Fitting a nanobody to a ParE-like toxin

A tyrosine on a helix near the C-terminus marks this site on a ParE-like toxin, part of a type II toxin-antitoxin system from Bacillota. It offers a binder an aromatic ring to lean on and polar groups for hydrogen bonding. The structures and binding outcomes described here all come from computation, not from measurement.

Target sequence: MMYKAVLLPRAEKQLRKLKDRGLIQEFRECLREICEQPSRKSKVGDLQGVWAHGFSYRGVSYRVAYFLDREKQTVYVIGLGSHEGFWEEIKRYLK

Starting nanobody: DVQLQASGGGSVQAGGSLRLSCVASQNISSFYALGWYRQVPGSQRERVALIVSSSTFYAGSVEGRFTISRDNAKNSIYLQMNNLKPEDSAVYYCRALNYNSYWGQGTQVTVSS

This is the structural model for those sequences.
């Protein structure tokens, strides 16, 4: 069961601004992993309906935040970035 | 800039219904997300319902009772609230999201037991 990923404008802009090809590939792989099993990732407790999946790259933790629509089999990617400060940014954006 | 005008609040008894409306000064199809939030004095604002692209998302406390919808022709966002409970009493705010975030002024909903 493969989900479709839709990058919301903020996430799309963040990805376009990345310069490190290795990091870009890690984010794309993270998105693929999300789309394979989106309901098997972590829920974000303070952001209802929001899920997260992450990875480490060169000693830095990165995460991808998304909404999950099971009926339409669609993942809406809200944002991506390093773990440091990422959740405060996402909360400010969504709350 | 972008202006949102919320209306439709009022007082109802528990079990009743209300429909909130929010009219935007710009074409609402230009926003990727549209939502309704609520706030009780002294508490943080809570996201109640959200349209993201073609999908809808609800807070667990309102799922099955509230329905968010949009009418692009009328530049309007709606929140149909059924089986209202005293816990639903709050000021309700509409919101529109693109790269920026825009808020309407609030409309008071009061549900008496």
């Amino acid at each position: 069961m493969m989900y479709k990923a839709v990058l919301l404008p903020r996430a799309e802009k963040q990805l376009r601004k990345l310069k490190d090809r290795g990091l870009i590939q890690e984010f794309r792989e993270c998105l693929r992993e999300i789309c394979e099993q989106p309901s098997r990732k972590s829920k974000v407790g303070d952001l209802q309906g929001v899920w997260a999946h992450g990875f480490s790259y060169r000693g830095v933790s990165y995460r991808v935040a998304y909404f999950l629509d099971r009926e339409k089999q669609t993942v809406y990617v809200i944002g991506l970035g390093s773990h440091e400060g990422f959740w405060e940014e996402i909360k400010r954006y969504l709350k | 800039d972008v202006q949102l005008q919320a209306s439709g609040g009022g007082s109802v008894q528990a079990g009743g219904s209300l429909r909130l409306s929010c009219v935007a000064s710009q074409n609402i199809s230009s926003f990727y997300a549209l939502g309704w939030y609520r706030q009780v004095p002294g508490s943080q604002r809570e996201r109640v319902a959200l349209i993201v692209s073609s999908s809808t998302f609800y807070a667990g406390s309102v799922e099955g009772r509230f329905t968010i919808s949009r009418d692009n022709a009328k530049n309007s966002i709606y929140l149909q609230m059924n089986n209202l409970k005293p816990e639903d009493s709050a000021v309700y705010y509409c919101r529109a999201l693109n790269y920026n975030s825009y808020w309407g002024q609030g409309t008071q909903v009061t549900v008496s037991s």

Numbering runs sequentially along each chain and follows no antibody scheme. The tyrosine is target Y93, and the nanobody's CDR1 and CDR3 meet it and target P9, while CDR2 covers strands bearing target F67, D69 and Y76. Each trial is compared with the parent sequence, meaning the best design up to that point.

The first trial, F57S, replaces a CDR2 phenylalanine that rests on target F67, L68 and Y76. The variant is predicted to bind far worse, and no reliable pose emerges. Serine is probably too small and polar to cover this hydrophobic patch.

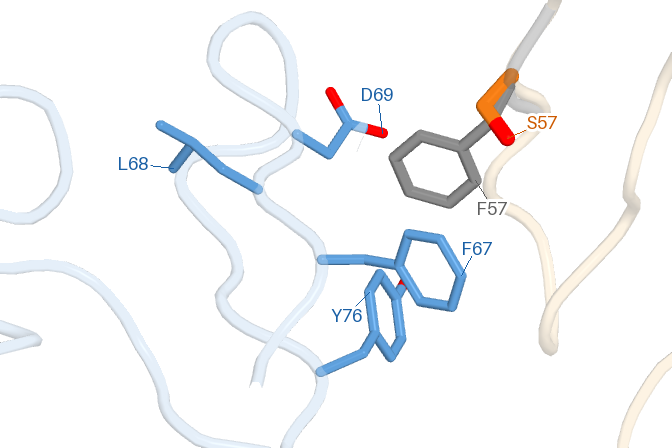
F57S laid onto the parent pose near target F67, L68 and Y76, with the old side chain gray, the new one orange and target residues blue. Each close-up shows one of several predicted models, with close polar atoms joined by dashes; the text counts only contacts that most of the models share.

In CDR3, L97Q changes a leucine that only grazes target Y93. Predicted affinity falls. The glutamine forms a hydrogen bond to the backbone of Y93, but this may not repay the cost of taking a polar group out of water and placing it beside the ring.

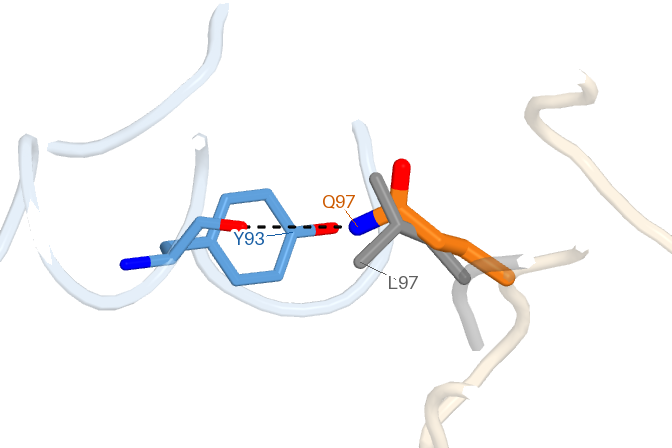
L97Q beside target Y93.

Y32L alters a CDR1 tyrosine that lies against target L8, P9 and Y93 and hydrogen-bonds to Y93. The modelled interaction gets much weaker. With no dependable pose to inspect, it is unclear whether the cause is the loss of the tyrosine or a poor fit of leucine.

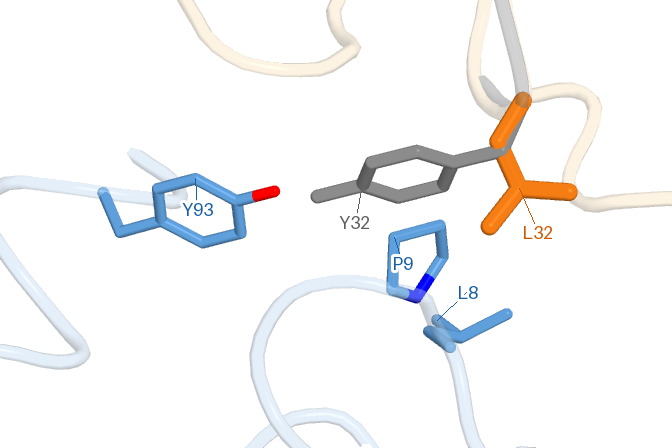
Y32L laid onto the parent pose near target L8, P9 and Y93.

S55N changes a CDR2 serine that nestles against target D69 and Y76 and hydrogen-bonds to both. This is predicted to diminish binding sharply, leaving the complex without a convincing arrangement. Asparagine can also form hydrogen bonds, but its longer side chain likely cannot make them in the same space.

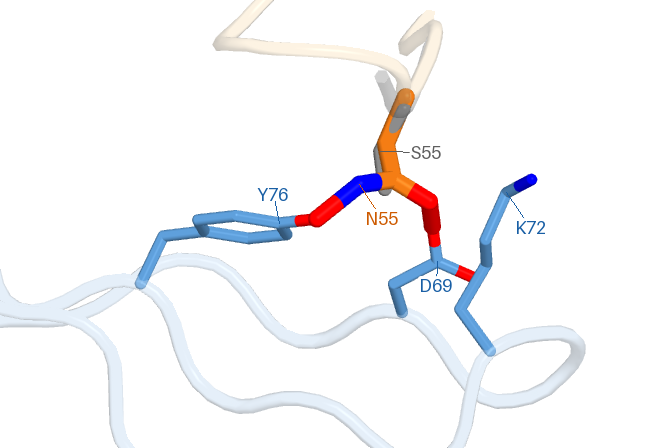
S55N with target D69, K72 and Y76.

Next, R95W replaces the CDR3 arginine that hydrogen-bonds to the backbone of target Y93 and L94. Predicted affinity drops steeply, and the pose becomes uncertain. Arginine is well suited to the free carbonyl groups at the end of a helix, which a rigid tryptophan probably cannot reach in the same way.

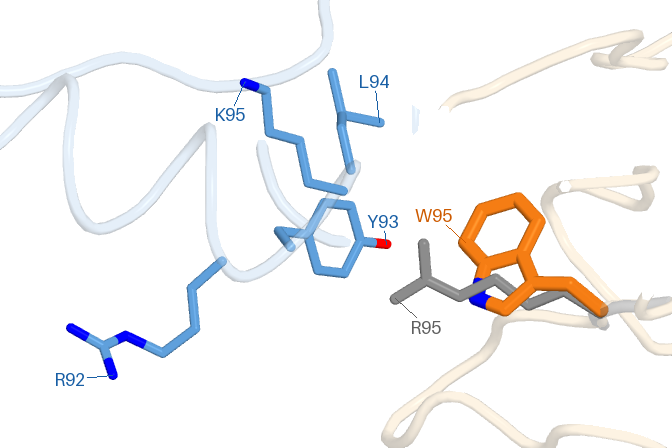
R95W laid onto the parent pose near target R92, Y93, L94 and K95.

Y32P returns to the CDR1 tyrosine that contacts target L8, P9 and Y93. The variant is predicted to bind better and becomes the parent sequence. Proline touches only target P9, while binder Y99 gains packing and a backbone hydrogen bond with target R10. The tyrosine's contacts are therefore dispensable in the model. Since leucine does not give this result, proline may act by restraining the loop in a shape that lets CDR3 settle against the target.

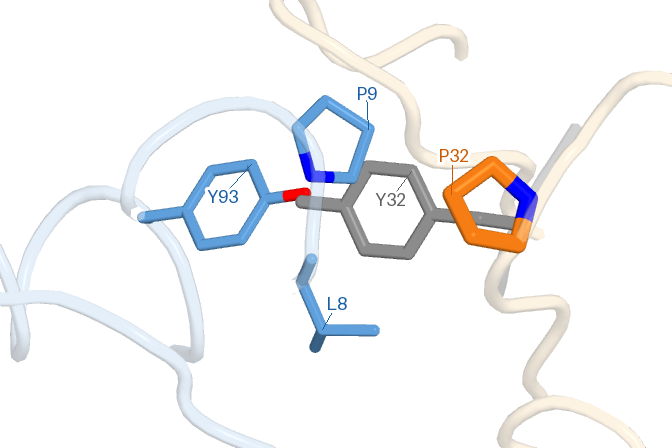
Y32P with target L8, P9 and Y93.

S53M lengthens a CDR2 residue that sits against target Y76. The modelled interaction gets stronger, and M53 joins P32 in the parent sequence. Methionine keeps the Y76 contact and extends to target V6, suggesting that its flexible, nonpolar chain covers surface beyond the reach of serine.

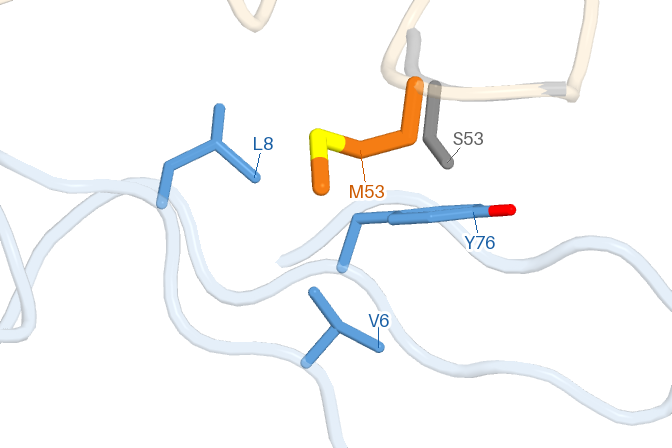
S53M with target V6, L8 and Y76.

A33F puts a ring on a CDR1 alanine that has no lasting contact with the target. The mutation is predicted to diminish binding. F33 meets target L8, F67, Y93 and L94, but two framework residues lose their hold on L94: binder Y37 its packing, and binder R47 a hydrogen bond to the backbone. In these surroundings the ring may disturb more than it adds.

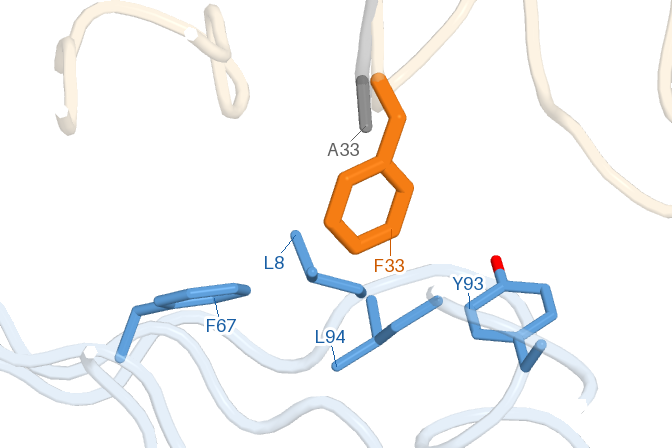
A33F with target L8, F67, Y93 and L94.

L50D introduces a negative charge where a CDR2 leucine lies on target F67. Predicted affinity falls a long way. The nanobody adopts a different pose, in which the aspartate merely brushes target K72. The likely reason is the high cost of burying a carboxylate against a phenyl ring.

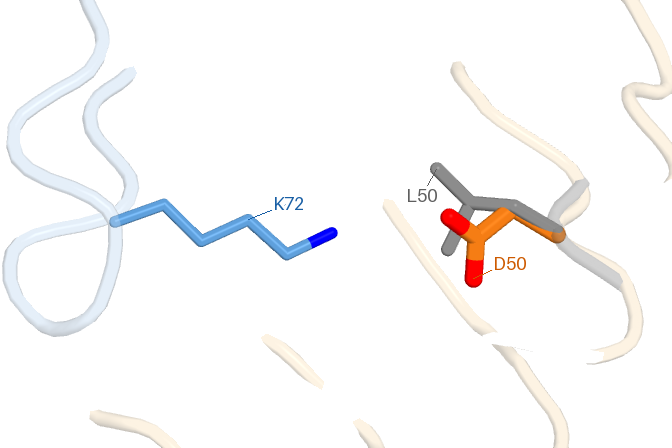
L50D near target K72, with the earlier binder laid onto the variant's pose.

S55T adds a methyl group to the serine that hydrogen-bonds to target D69 and Y76. The variant is predicted to bind much worse. Threonine keeps the serine's hydrogen bonds and packing, yet nearby binder F57 loses contact with target Y76. The contacts only partly explain so large an effect, but together with S55N the result suggests very little spare room.

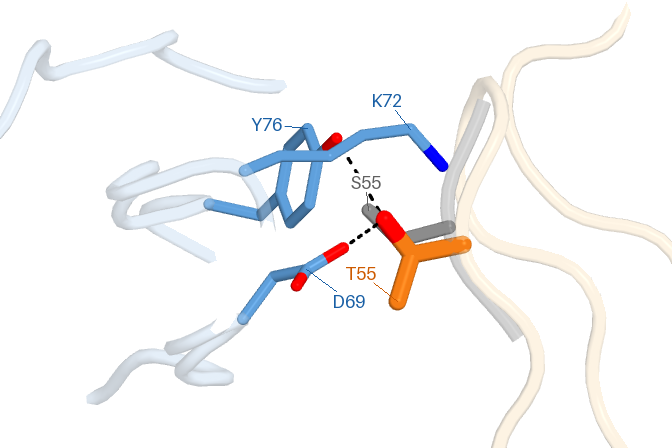
S55T with target D69, K72 and Y76.

The next trial combines L97D and Y99H in CDR3. In the parent sequence, L97 now rests on target Y93, and Y99 lies along target P9, R10 and K13. The modelled interaction weakens greatly, and no trustworthy pose is found. A charge beside Y93 could be costly, as could a smaller ring against the helix, but the two effects cannot be separated.

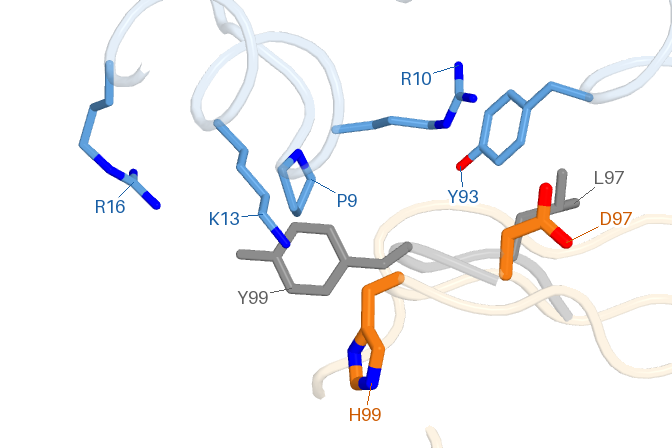
L97D and Y99H laid onto the parent pose near target P9, R10, K13 and Y93.

M53V and S55H together alter the CDR2 methionine on target V6 and Y76 and the serine bonded to target D69 and Y76. The pair is predicted to diminish binding severely, with no settled pose. Valine has less reach and histidine needs more room, though this trial alone cannot apportion the loss.

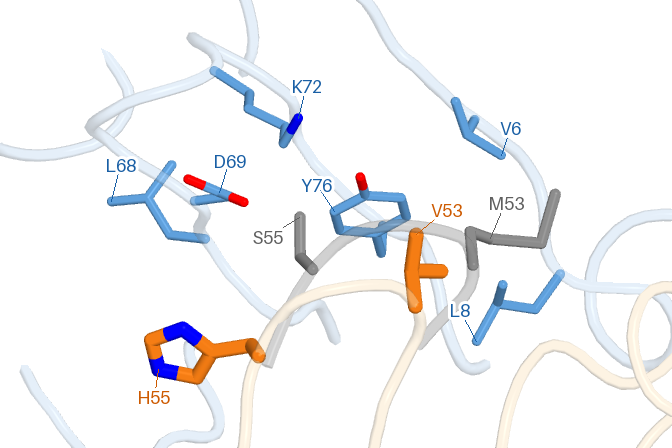
M53V and S55H with target V6, L8, D69 and Y76.

L50F is paired with N100H, changing the leucine on target F67 and a CDR3 asparagine that scarcely reaches target Y93. Predicted affinity falls. F50 contacts both target F67 and L94, while H100 remains as peripheral as the asparagine. The contacts do not account for the decline, and neither mutation can be singled out.

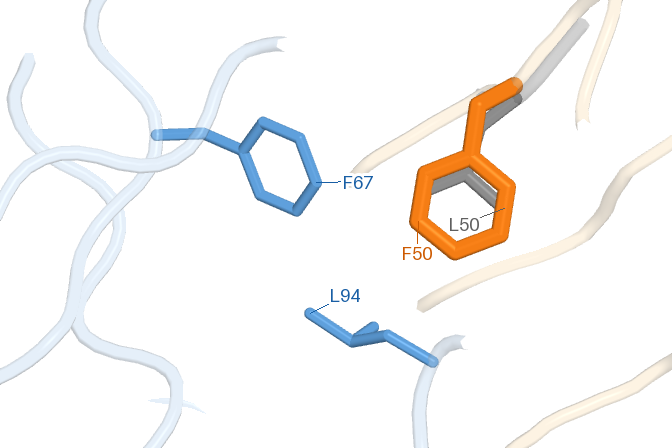
L50F with target F67 and L94.

S55H by itself replaces the serine held by target D69 and Y76. The variant is predicted to bind far worse and has no reliable pose. Histidine is thus sufficient for a large loss, probably through crowding, and the effect of M53V in the earlier pair remains unknown.

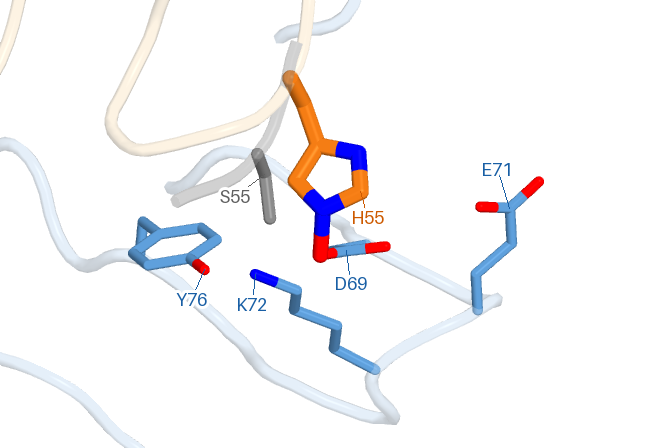
S55H with target D69, E71, K72 and Y76.

S55R and R95L change the same serine along with the arginine that bonds to the backbone of target Y93 and L94. The modelled interaction gets far weaker, and the placement of the nanobody is unresolved. Although R55 could in principle pair with target D69, it is much bulkier than serine, and L95 has no side-chain hydrogen-bond donor. Either mutation could be responsible.

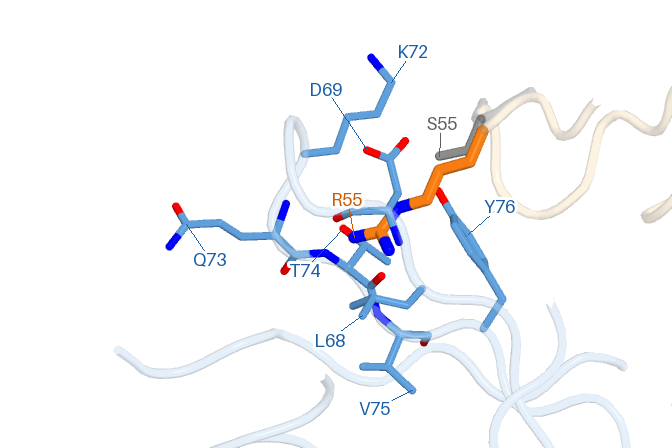
S55R laid onto the parent pose near target D69, K72 and Y76.

A33F now appears with L97F, so that rings replace both the alanine that makes no steady contact and the leucine on target Y93. The combination is predicted to boost binding, and both mutations enter the parent sequence. F33 lies against target L8, I78 and Y93, and F97 against target Y93 and L94. Binder S54 gains a hydrogen bond to target Y76, and binder Y99 one to the backbone of target P9. In exchange, binder R47 loses its bond to target L94 and binder V52 leaves target L8.

Because A33F alone lowers predicted affinity, L97F makes the difference in this background, perhaps by covering L94 while F33 settles toward I78. L97F is not tried alone, so whether it needs a larger residue at position 33 is unknown.

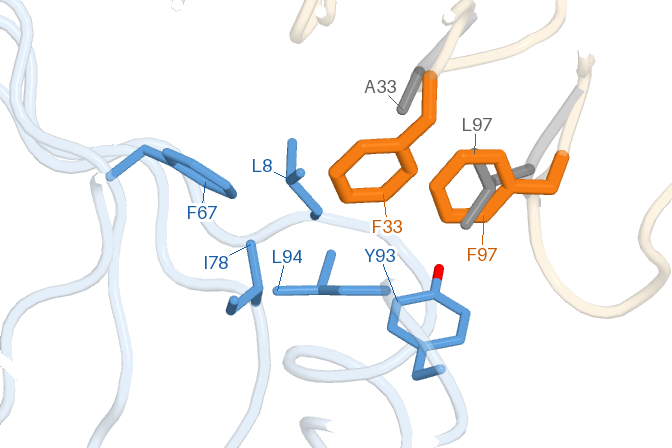
A33F and L97F with target L8, F67, I78, Y93 and L94.

F33I swaps the ring on target L8, I78 and Y93 for a branched aliphatic side chain. Predicted affinity is about the same, and the parent sequence keeps F33. Isoleucine retains L8 and Y93 but not I78, while binder P32 and V52 pick up target L8 and binder M53 reaches target V6. These neighbors seem to compensate, so the position need not be aromatic.

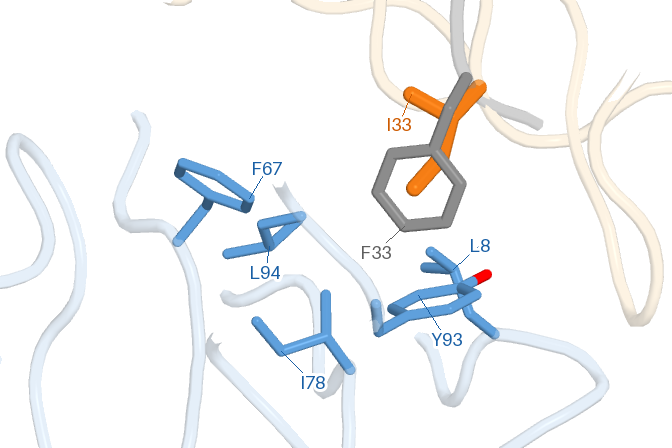
F33I with target L8, I78 and Y93.

The best design overall carries Y32P, A33F, S53M and L97F. It is predicted to bind far better than the starting nanobody, and its interface is modelled with confidence.

Final sequence: DVQLQASGGGSVQAGGSLRLSCVASQNISSFPFLGWYRQVPGSQRERVALIVMSSTFYAGSVEGRFTISRDNAKNSIYLQMNNLKPEDSAVYYCRAFNYNSYWGQGTQVTVSS

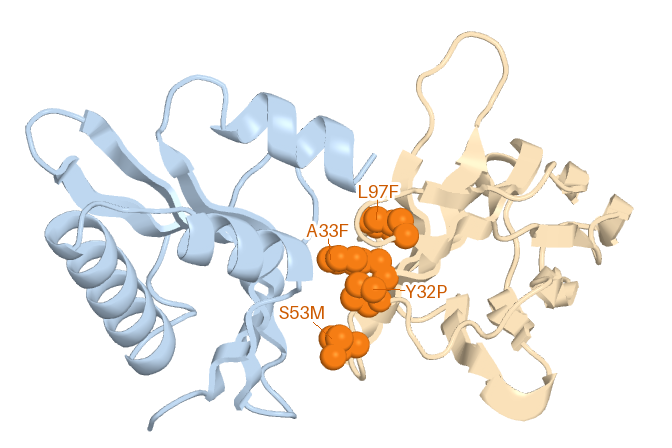
The final complex, with the target pale blue, the binder pale orange and side chains that differ from the start as orange spheres.

On the target's strands, the predictions favor nonpolar cover around a precisely fitted polar contact. Binder L50, V52 and F57 lie over target F67, and binder M53 spans target Y76 and, in the final model, L8. Binder position 55 is best left as serine, hydrogen-bonded to target D69 and Y76, since even threonine is predicted to bind far worse. A charge at binder position 50 or a small polar residue at 57 is similarly disfavored.

Around target Y93 and L94, the predictions favor arginine at binder position 95 to engage the backbone, supported by binder Y37 and N98. They also favor phenylalanine at 97 together with phenylalanine or isoleucine at 33. At target P9, they prefer binder P32 to tyrosine or leucine, with binder Y99 lying along the adjoining helix. The changes to avoid are polar side chains at 97, a ring at 33 while 97 remains leucine, and replacing the arginine at 95 with a bulky ring. Across the site, an added contact appears to help only when the surrounding residues can accommodate it.